Designing a minibinder against the acetylase RimI

A surface that mixes oily and charged side chains poses a chemical problem: a binder has to cover nonpolar groups without stripping water from charges that it cannot pair. The site studied here, on ribosomal protein S18 acetylase RimI from Verrucomicrobiota, presented such a mixture across helices, strands and loops. All structures and outcomes below were computed, and none was backed by experiment.

Target sequence: MIFREMTPADVPMTFLVRTAAKEHPFSLEDLARFGITVESCVRAMATTNKGWVCEINGIVIGFAVGIRSTGEMWVIAVLPEFEGRGIGQKLLTLTQDWLWSQGCETLWLTTSPRPTRAFHLYSKLGWRDSGRRESNGDIRMELPKPL

Starting binder, 94 residues: SLLEAFRALFDAFEKPEPDEDGEDADDDEDLDELIRVLERYLKTVEKNKDAFIEALRDARDDDVDDDDIKRAVDNFLKQLRARLDKFEALRDAR

Here is the predicted structure of the unmutated complex.
Amino acid sequence: MIFREMTPADVPMTFLVRTAAKEHPFSLEDLARFGITVESCVRAMATTNKGWVCEINGIVIGFAVGIRSTGEMWVIAVLPEFEGRGIGQKLLTLTQDWLWSQGCETLWLTTSPRPTRAFHLYSKLGWRDSGRRESNGDIRMELPKPL
Amino acid sequence: SLLEAFRALFDAFEKPEPDEDGEDADDDEDLDELIRVLERYLKTVEKNKDAFIEALRDARDDDVDDDDIKRAVDNFLKQLRARLDKFEALRDAR
Repeated sequence: MIFREMTPADVPMTFLVRTAAKEHPFSLEDLARFGITVESCVRAMATTNKGWVCEINGIVIGFAVGIRSTGEMWVIAVLPEFEGRGIGQKLLTLTQDWLWSQGCETLWLTTSPRPTRAFHLYSKLGWRDSGRRESNGDIRMELPKPL
Repeated sequence: SLLEAFRALFDAFEKPEPDEDGEDADDDEDLDELIRVLERYLKTVEKNKDAFIEALRDARDDDVDDDDIKRAVDNFLKQLRARLDKFEALRDAR
């Protein structure tokens, strides 16, 4: 099991992880309608985005991506077969550390208003509900840089 | 570009065995799960091939031909199947 920086070559496989993850309800067509494509993800990695993958024998089974220009924890997904092994926590920690190293003070993310494994993971790592809601009803959570 | 990302993924699946695997028994414990994951990935791309092509083709420069995208997806499927066959052979040799 290897945790490493995401490269552009990993991006197609991250789309398979997204669509297979239980907490990611969007199809490939849905993602394309939202402007989330392999090309847009690769282009963002050249400018504002950085990601990490968890792989076993060259197969990506989880990933996370942050956006340094805004301090957003943009996406994290782990395949159901590998949940409960601390993979999500490690991917999230790697992304948080990178965002803080980029000069972000308070990180943010949005997540489903329903209680999910992701919400409990975020809460465990110190993320708190900001009280703000996105226009689609998602909860905005925040995490200030540690002292 | 998209084709470069697919070629890089394709090349990654053709790489030789990792040199640094210390013959760890934990790798063997994950083999059945990796086979299931590859089977699901293969089925997902095959079942949704047109949607996957559309997700890859979208909103970029007109420099990339639709036939090149289709070929890249076909090569990706071929490499997923080759990897699955390799893992199944490893499982059967246990």

The starting design had no reliable predicted pose and served as the first running best. Substitutions always refer to the binder, and RimI residues are marked as the target's.

1. D30L was disfavored by the calculation. It replaced an acid in helix 2 with a nonpolar side chain, but neither version docked convincingly, so contacts could not explain the result.

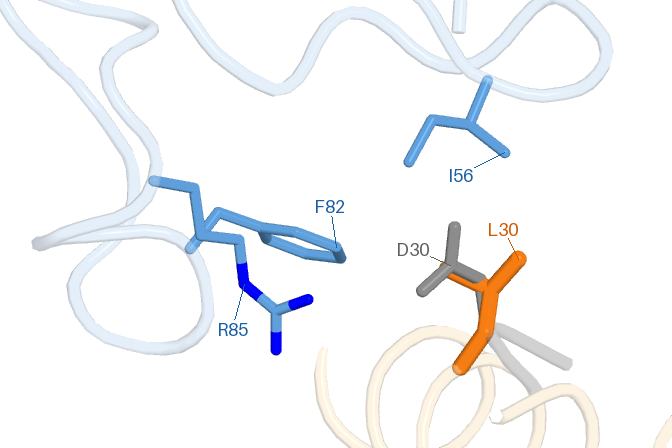
D30L near target I56, F82 and R85, with the old side chain in gray, the new one in orange and target residues in blue. Dashes in these pictures mark polar contacts in a single prediction; the discussion ignores those that don't recur across predictions.

2. R40E/F52L/F87V was also disfavored. It reversed a charge in helix 2 and shrank aromatic residues in helices 3 and 4. The pose remained uncertain, and the starting design was kept.

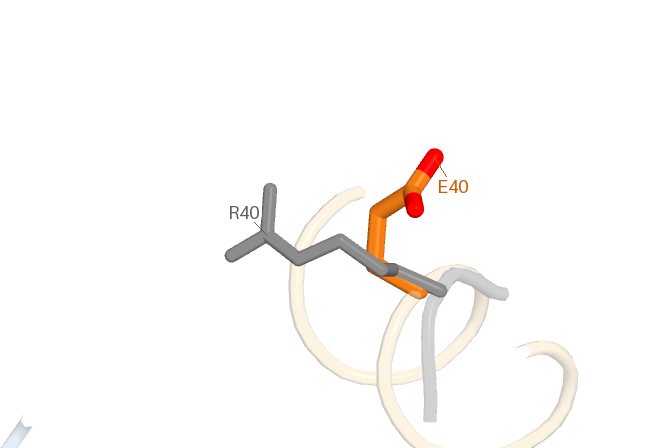
R40E, with the old binder laid onto the new pose and no target residue close enough to draw.

3. The calculation favored A12R, which became the running best. A credible pose emerged, with the helix 1 arginine forming a salt bridge to target D10, though it also lay near the positive target R4. The charge pair may have helped settle the binder.

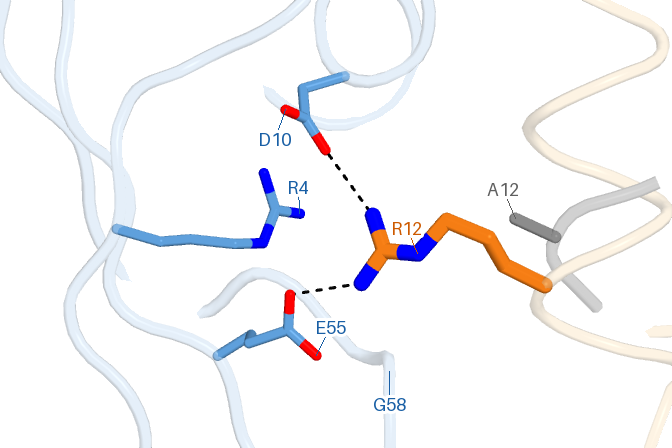
A12R with target R4, D10, E55 and G58.

4. Y41F/A59R was favored and carried forward. In helix 2, phenylalanine kept the tyrosine's packing against target M13, L16 and L79 but gave up a hydrogen bond to the target V60 backbone. Loop residue 59, which had grazed target E39, made no lasting contact as arginine. The binder shifted, losing helix 1 contacts while helix 3 gained target F15, E29 and the V38 backbone. That repositioning may explain the gain, but neither substitution could be credited alone.

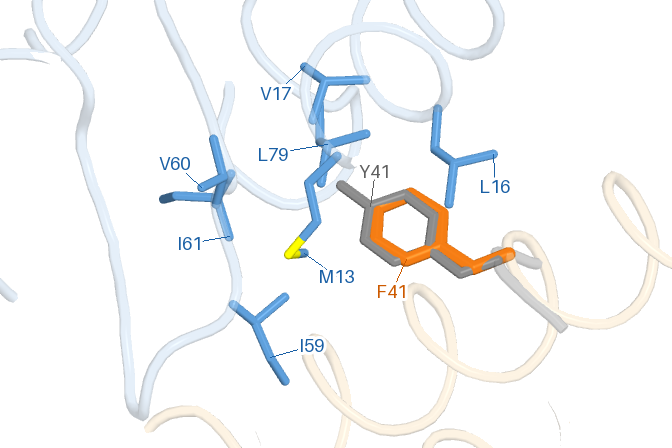
Y41F with target M13, L16, V60 and L79.

5. F13Y/A55R was strongly disfavored. In the running best, F13 in helix 1 rested on target M13, while A55 in helix 3 touched target F15 and made a backbone hydrogen bond to target V38. The variant had no dependable pose. Both substitutions brought polar groups to nonpolar contacts, so either could have been responsible.

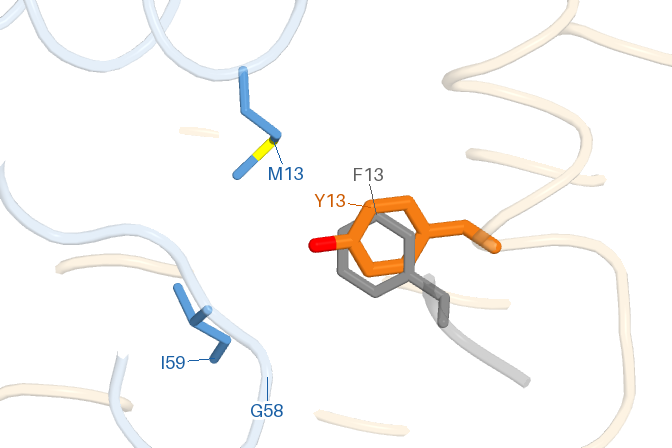
F13Y with target M13, G58 and I59.

6. On its own, F52L was disfavored by the calculation. The helix 3 phenylalanine had packed against target L16 and L28, whereas leucine only brushed the latter. The pose shifted and helix 1 gained contacts, although binder L38 lost target I59. An aromatic ring was probably needed to span the two target leucines.

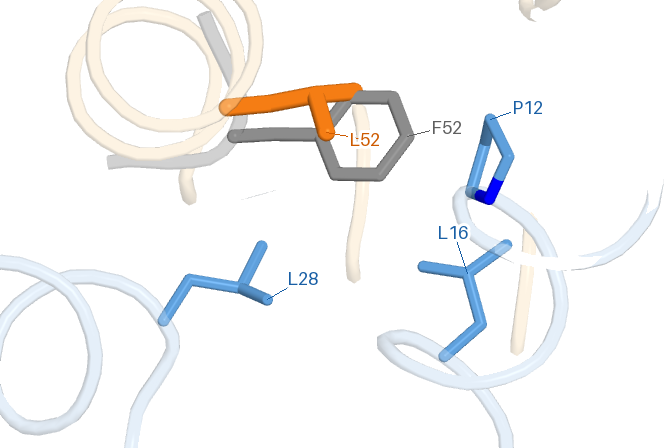
F52L with target P12, L16 and L28.

7. E33N/A55L was favored and became the running best. In helix 2, asparagine lost the glutamate's salt bridge to target R85, but hydrogen-bonded to the target E81 backbone and still lay against target E81 and F82. With the pose shifted, L55 kept the alanine's contacts and also reached target L28, L31, A32 and T37. Filling this largely nonpolar patch was a plausible source of the gain, though N33 may have contributed.

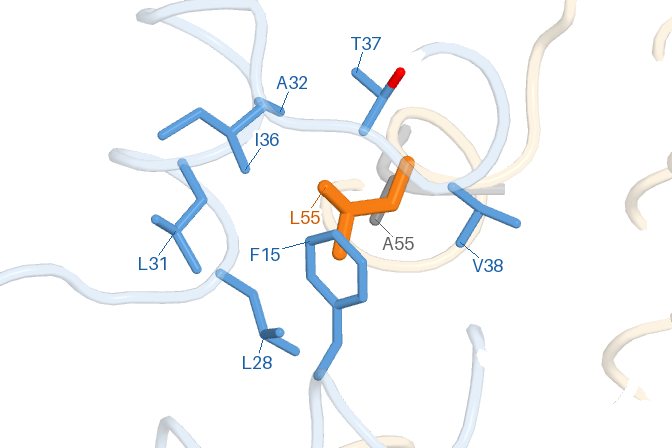
A55L with target F15, L28, L31, A32, T37 and V38.

8. L9T/R40K left the calculated outcome essentially unchanged and was not kept. In helix 1, threonine exchanged faint contacts with target A9 and M13 for a hydrogen bond to the target A9 backbone. In helix 2, lysine preserved the salt bridge to target E81 but lost the packing on target A20. The pose moved, and either positive side chain seemed able to serve the acid.

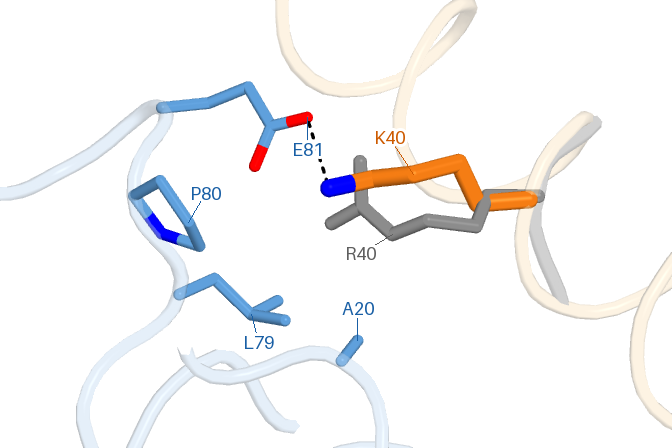
R40K with target A20, L79, P80 and E81.

9. The calculation was indifferent to L2Y/R59K, so the running best stood. Despite a shift in pose, tyrosine in helix 1 covered target V38 and E39 just as leucine had. Arginine at 59 had only skimmed target T37, and lysine found no steady partner. Neither substitution reached a new part of the target.

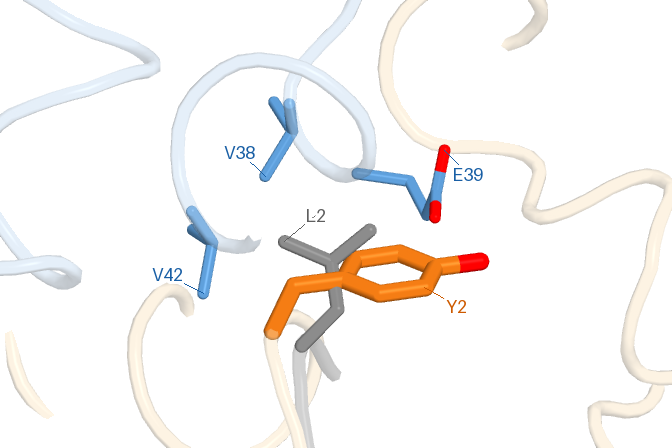
L2Y with target V38, E39 and V42.

10. F52Y was neither favored nor disfavored, and F52 stayed. The ring still spanned target L16 and L28 in an adjusted pose, and tyrosine added a hydrogen bond to the target P12 backbone. Together with trial 6, this suggested that the ring mattered most. The new bond may merely have repaid the cost of removing water from the hydroxyl.

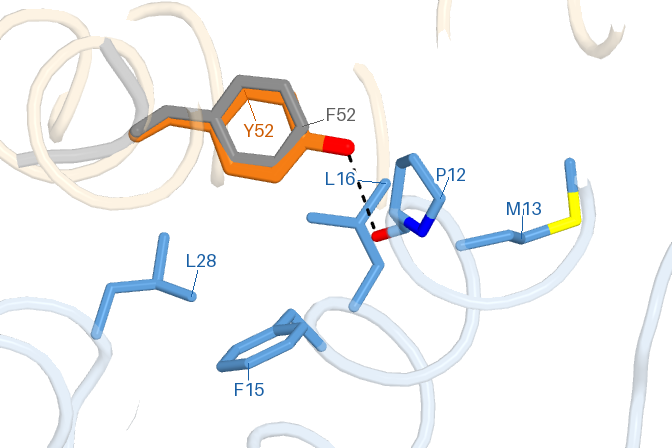
F52Y with target P12, L16 and L28.

11. F6I/R60S made no clear difference and was set aside. The pose shifted, and isoleucine in helix 1 lost the phenylalanine's contact with target P12. Loop residue R60 had formed a salt bridge with target E39 while pressing against the like-charged target R43; serine simply hydrogen-bonded to that glutamate. Losing an attraction and a repulsion together may have evened out.

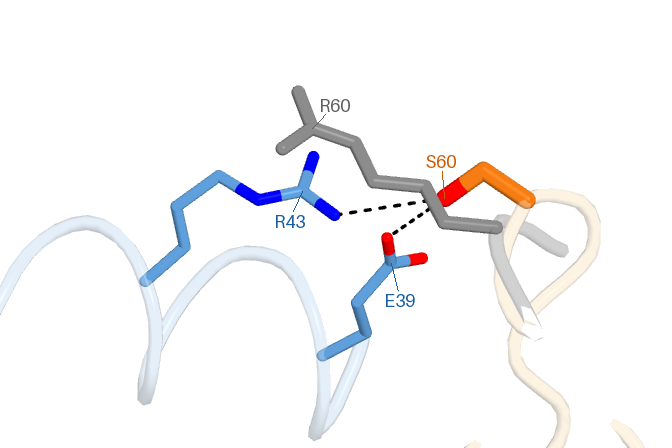
R60S with target E39 and R43.

12. A51G/L55V came out level with the running best, which was retained. Both substitutions trimmed helix 3. Glycine weakened the contacts with target L28 and E29, while valine lost target L31 and T37 but held target F15, L28, A32 and the V38 backbone bond. New contacts with target I2, M13 and N57 in the shifted pose may have compensated.

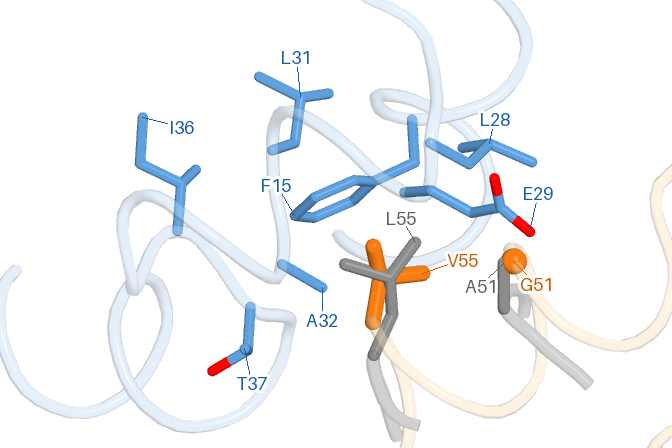
L55V and A51G with target F15, L28, E29, L31 and A32.

13. R12A/F13L/F41H was favored by the calculation and became the running best. R12, by then paired with target E55 and still near target R4, gave way to an alanine that just reached target A9. Residue 13 lost its packing on target M13 and I59, and residue 41 kept target L16 but lost M13 and L79. These losses did not explain the gain. Relief of charge repulsion or better seating in the shifted pose was possible, but no substitution was isolated.

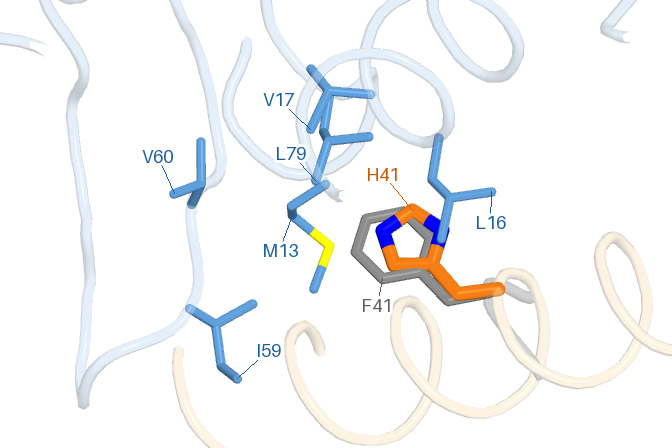
F41H with target M13, L16 and L79.

14. A12R/D30E had a neutral outcome and was dropped. Arginine again paired with target D10 beside target R4, while residue 30 traded its salt bridge to target R85 for packing on target I56. The substitution favored in trial 3 thus brought no net gain here, perhaps because the pose was already established or because D30E offset it.

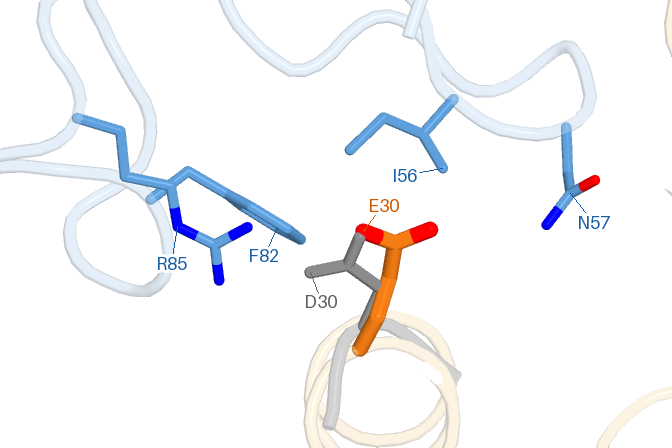
D30E with target I56, N57, F82 and R85.

15. With E23Y/L56W the calculation showed no preference, and the running best remained. The loop tyrosine made fuller contact with target N57, while tryptophan in helix 3 covered target P12 and V38 as leucine had. Binder L2 and F6 gained target V42, and A51 lost target L28. The extra bulk was accommodated without evident benefit.

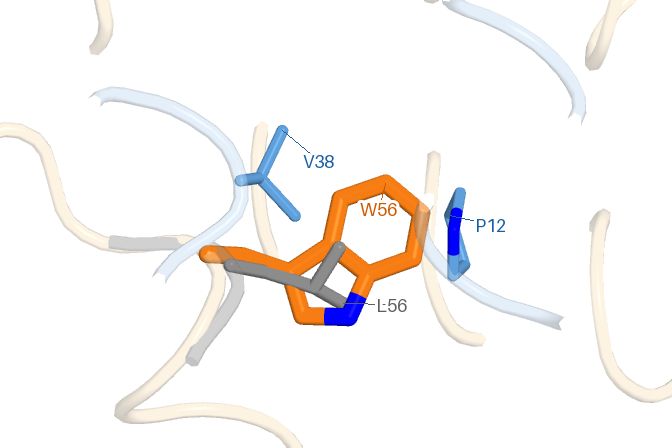
L56W with target P12 and V38.

16. The calculation strongly disfavored V37M/V45M, both in helix 2. Residue 37 kept target L79 but exchanged target E81 for I59, which binder L34 no longer touched. Residue 45 stayed on target L16, and F52 gained target P12. Long, flexible methionines may have fitted poorly where compact valines had sat, although these modest contact changes did not account for so large a decline.

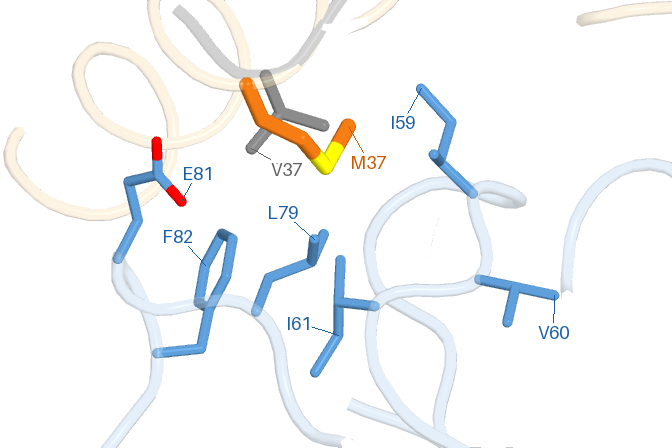
V37M with target I59, L79, E81 and F82.

17. E23T/H41K was heavily disfavored. Residue 23 barely reached target N57 before or after. Lysine at 41 kept target L16 and added both target M13 and a hydrogen bond to the target V60 backbone. Despite those additions, it probably placed a charge in nonpolar surroundings that had accepted tyrosine, phenylalanine and histidine. An effect of E23T could not be excluded.

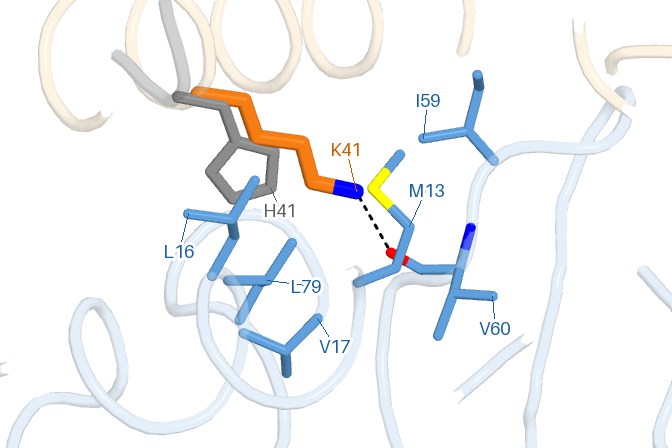
H41K with target M13, L16 and V60.

18. V45I scarcely moved the calculated outcome and was not adopted. Isoleucine rested on target L16 as valine had, so the extra carbon was tolerated but found no new partner.

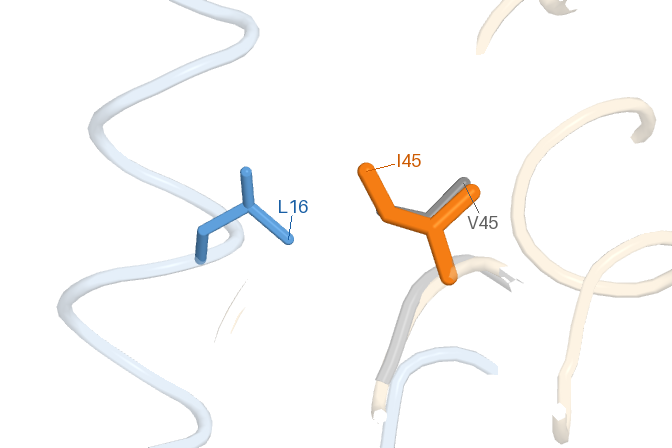
V45I with target L16.

The best design overall came from trial 13. It differed from the start by F13L/E33N/Y41H/A55L/A59R, was strongly favored over it by the calculation, and had a confidently predicted interface.

Final binder: SLLEAFRALFDALEKPEPDEDGEDADDDEDLDNLIRVLERHLKTVEKNKDAFIELLRDRRDDDVDDDDIKRAVDNFLKQLRARLDKFEALRDAR

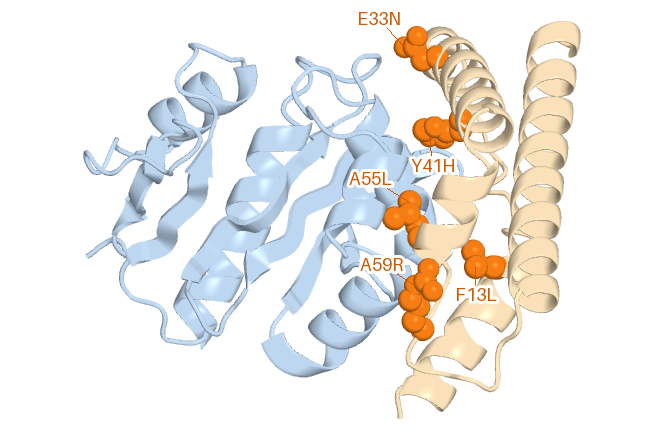
The final complex, with the target in pale blue, the binder in pale orange and side chains that differ from the start as orange spheres.

For this target, the predictions favored an interface carried mainly by nonpolar packing from helices 2 and 3. The clearest preference was for an aromatic ring at binder position 52, across target L16 and L28. Leucine or valine suited position 55 on the patch around target F15, and leucine or tryptophan suited 56 over target P12 and V38. In helix 2, the favored designs had valine at 37, valine or the equivalent isoleucine at 45, and an uncharged ring at 41. Binder L34, L38 and F87 covered target I59, and F76 covered target M13 and L16, though their individual importance was not established.

Around this core, the favored model had polar partners: a positive residue at 40 for target E81, N33 for that residue's backbone, and D30 for target R85, whose salt bridge appeared replaceable. The predictions argued against shrinking residue 52 to leucine and, less certainly because the substitutions came in pairs, against positive charges at 41 or 55, tyrosine at 13, and methionines at 37 and 45 together. Added contacts alone did not reliably improve predicted binding.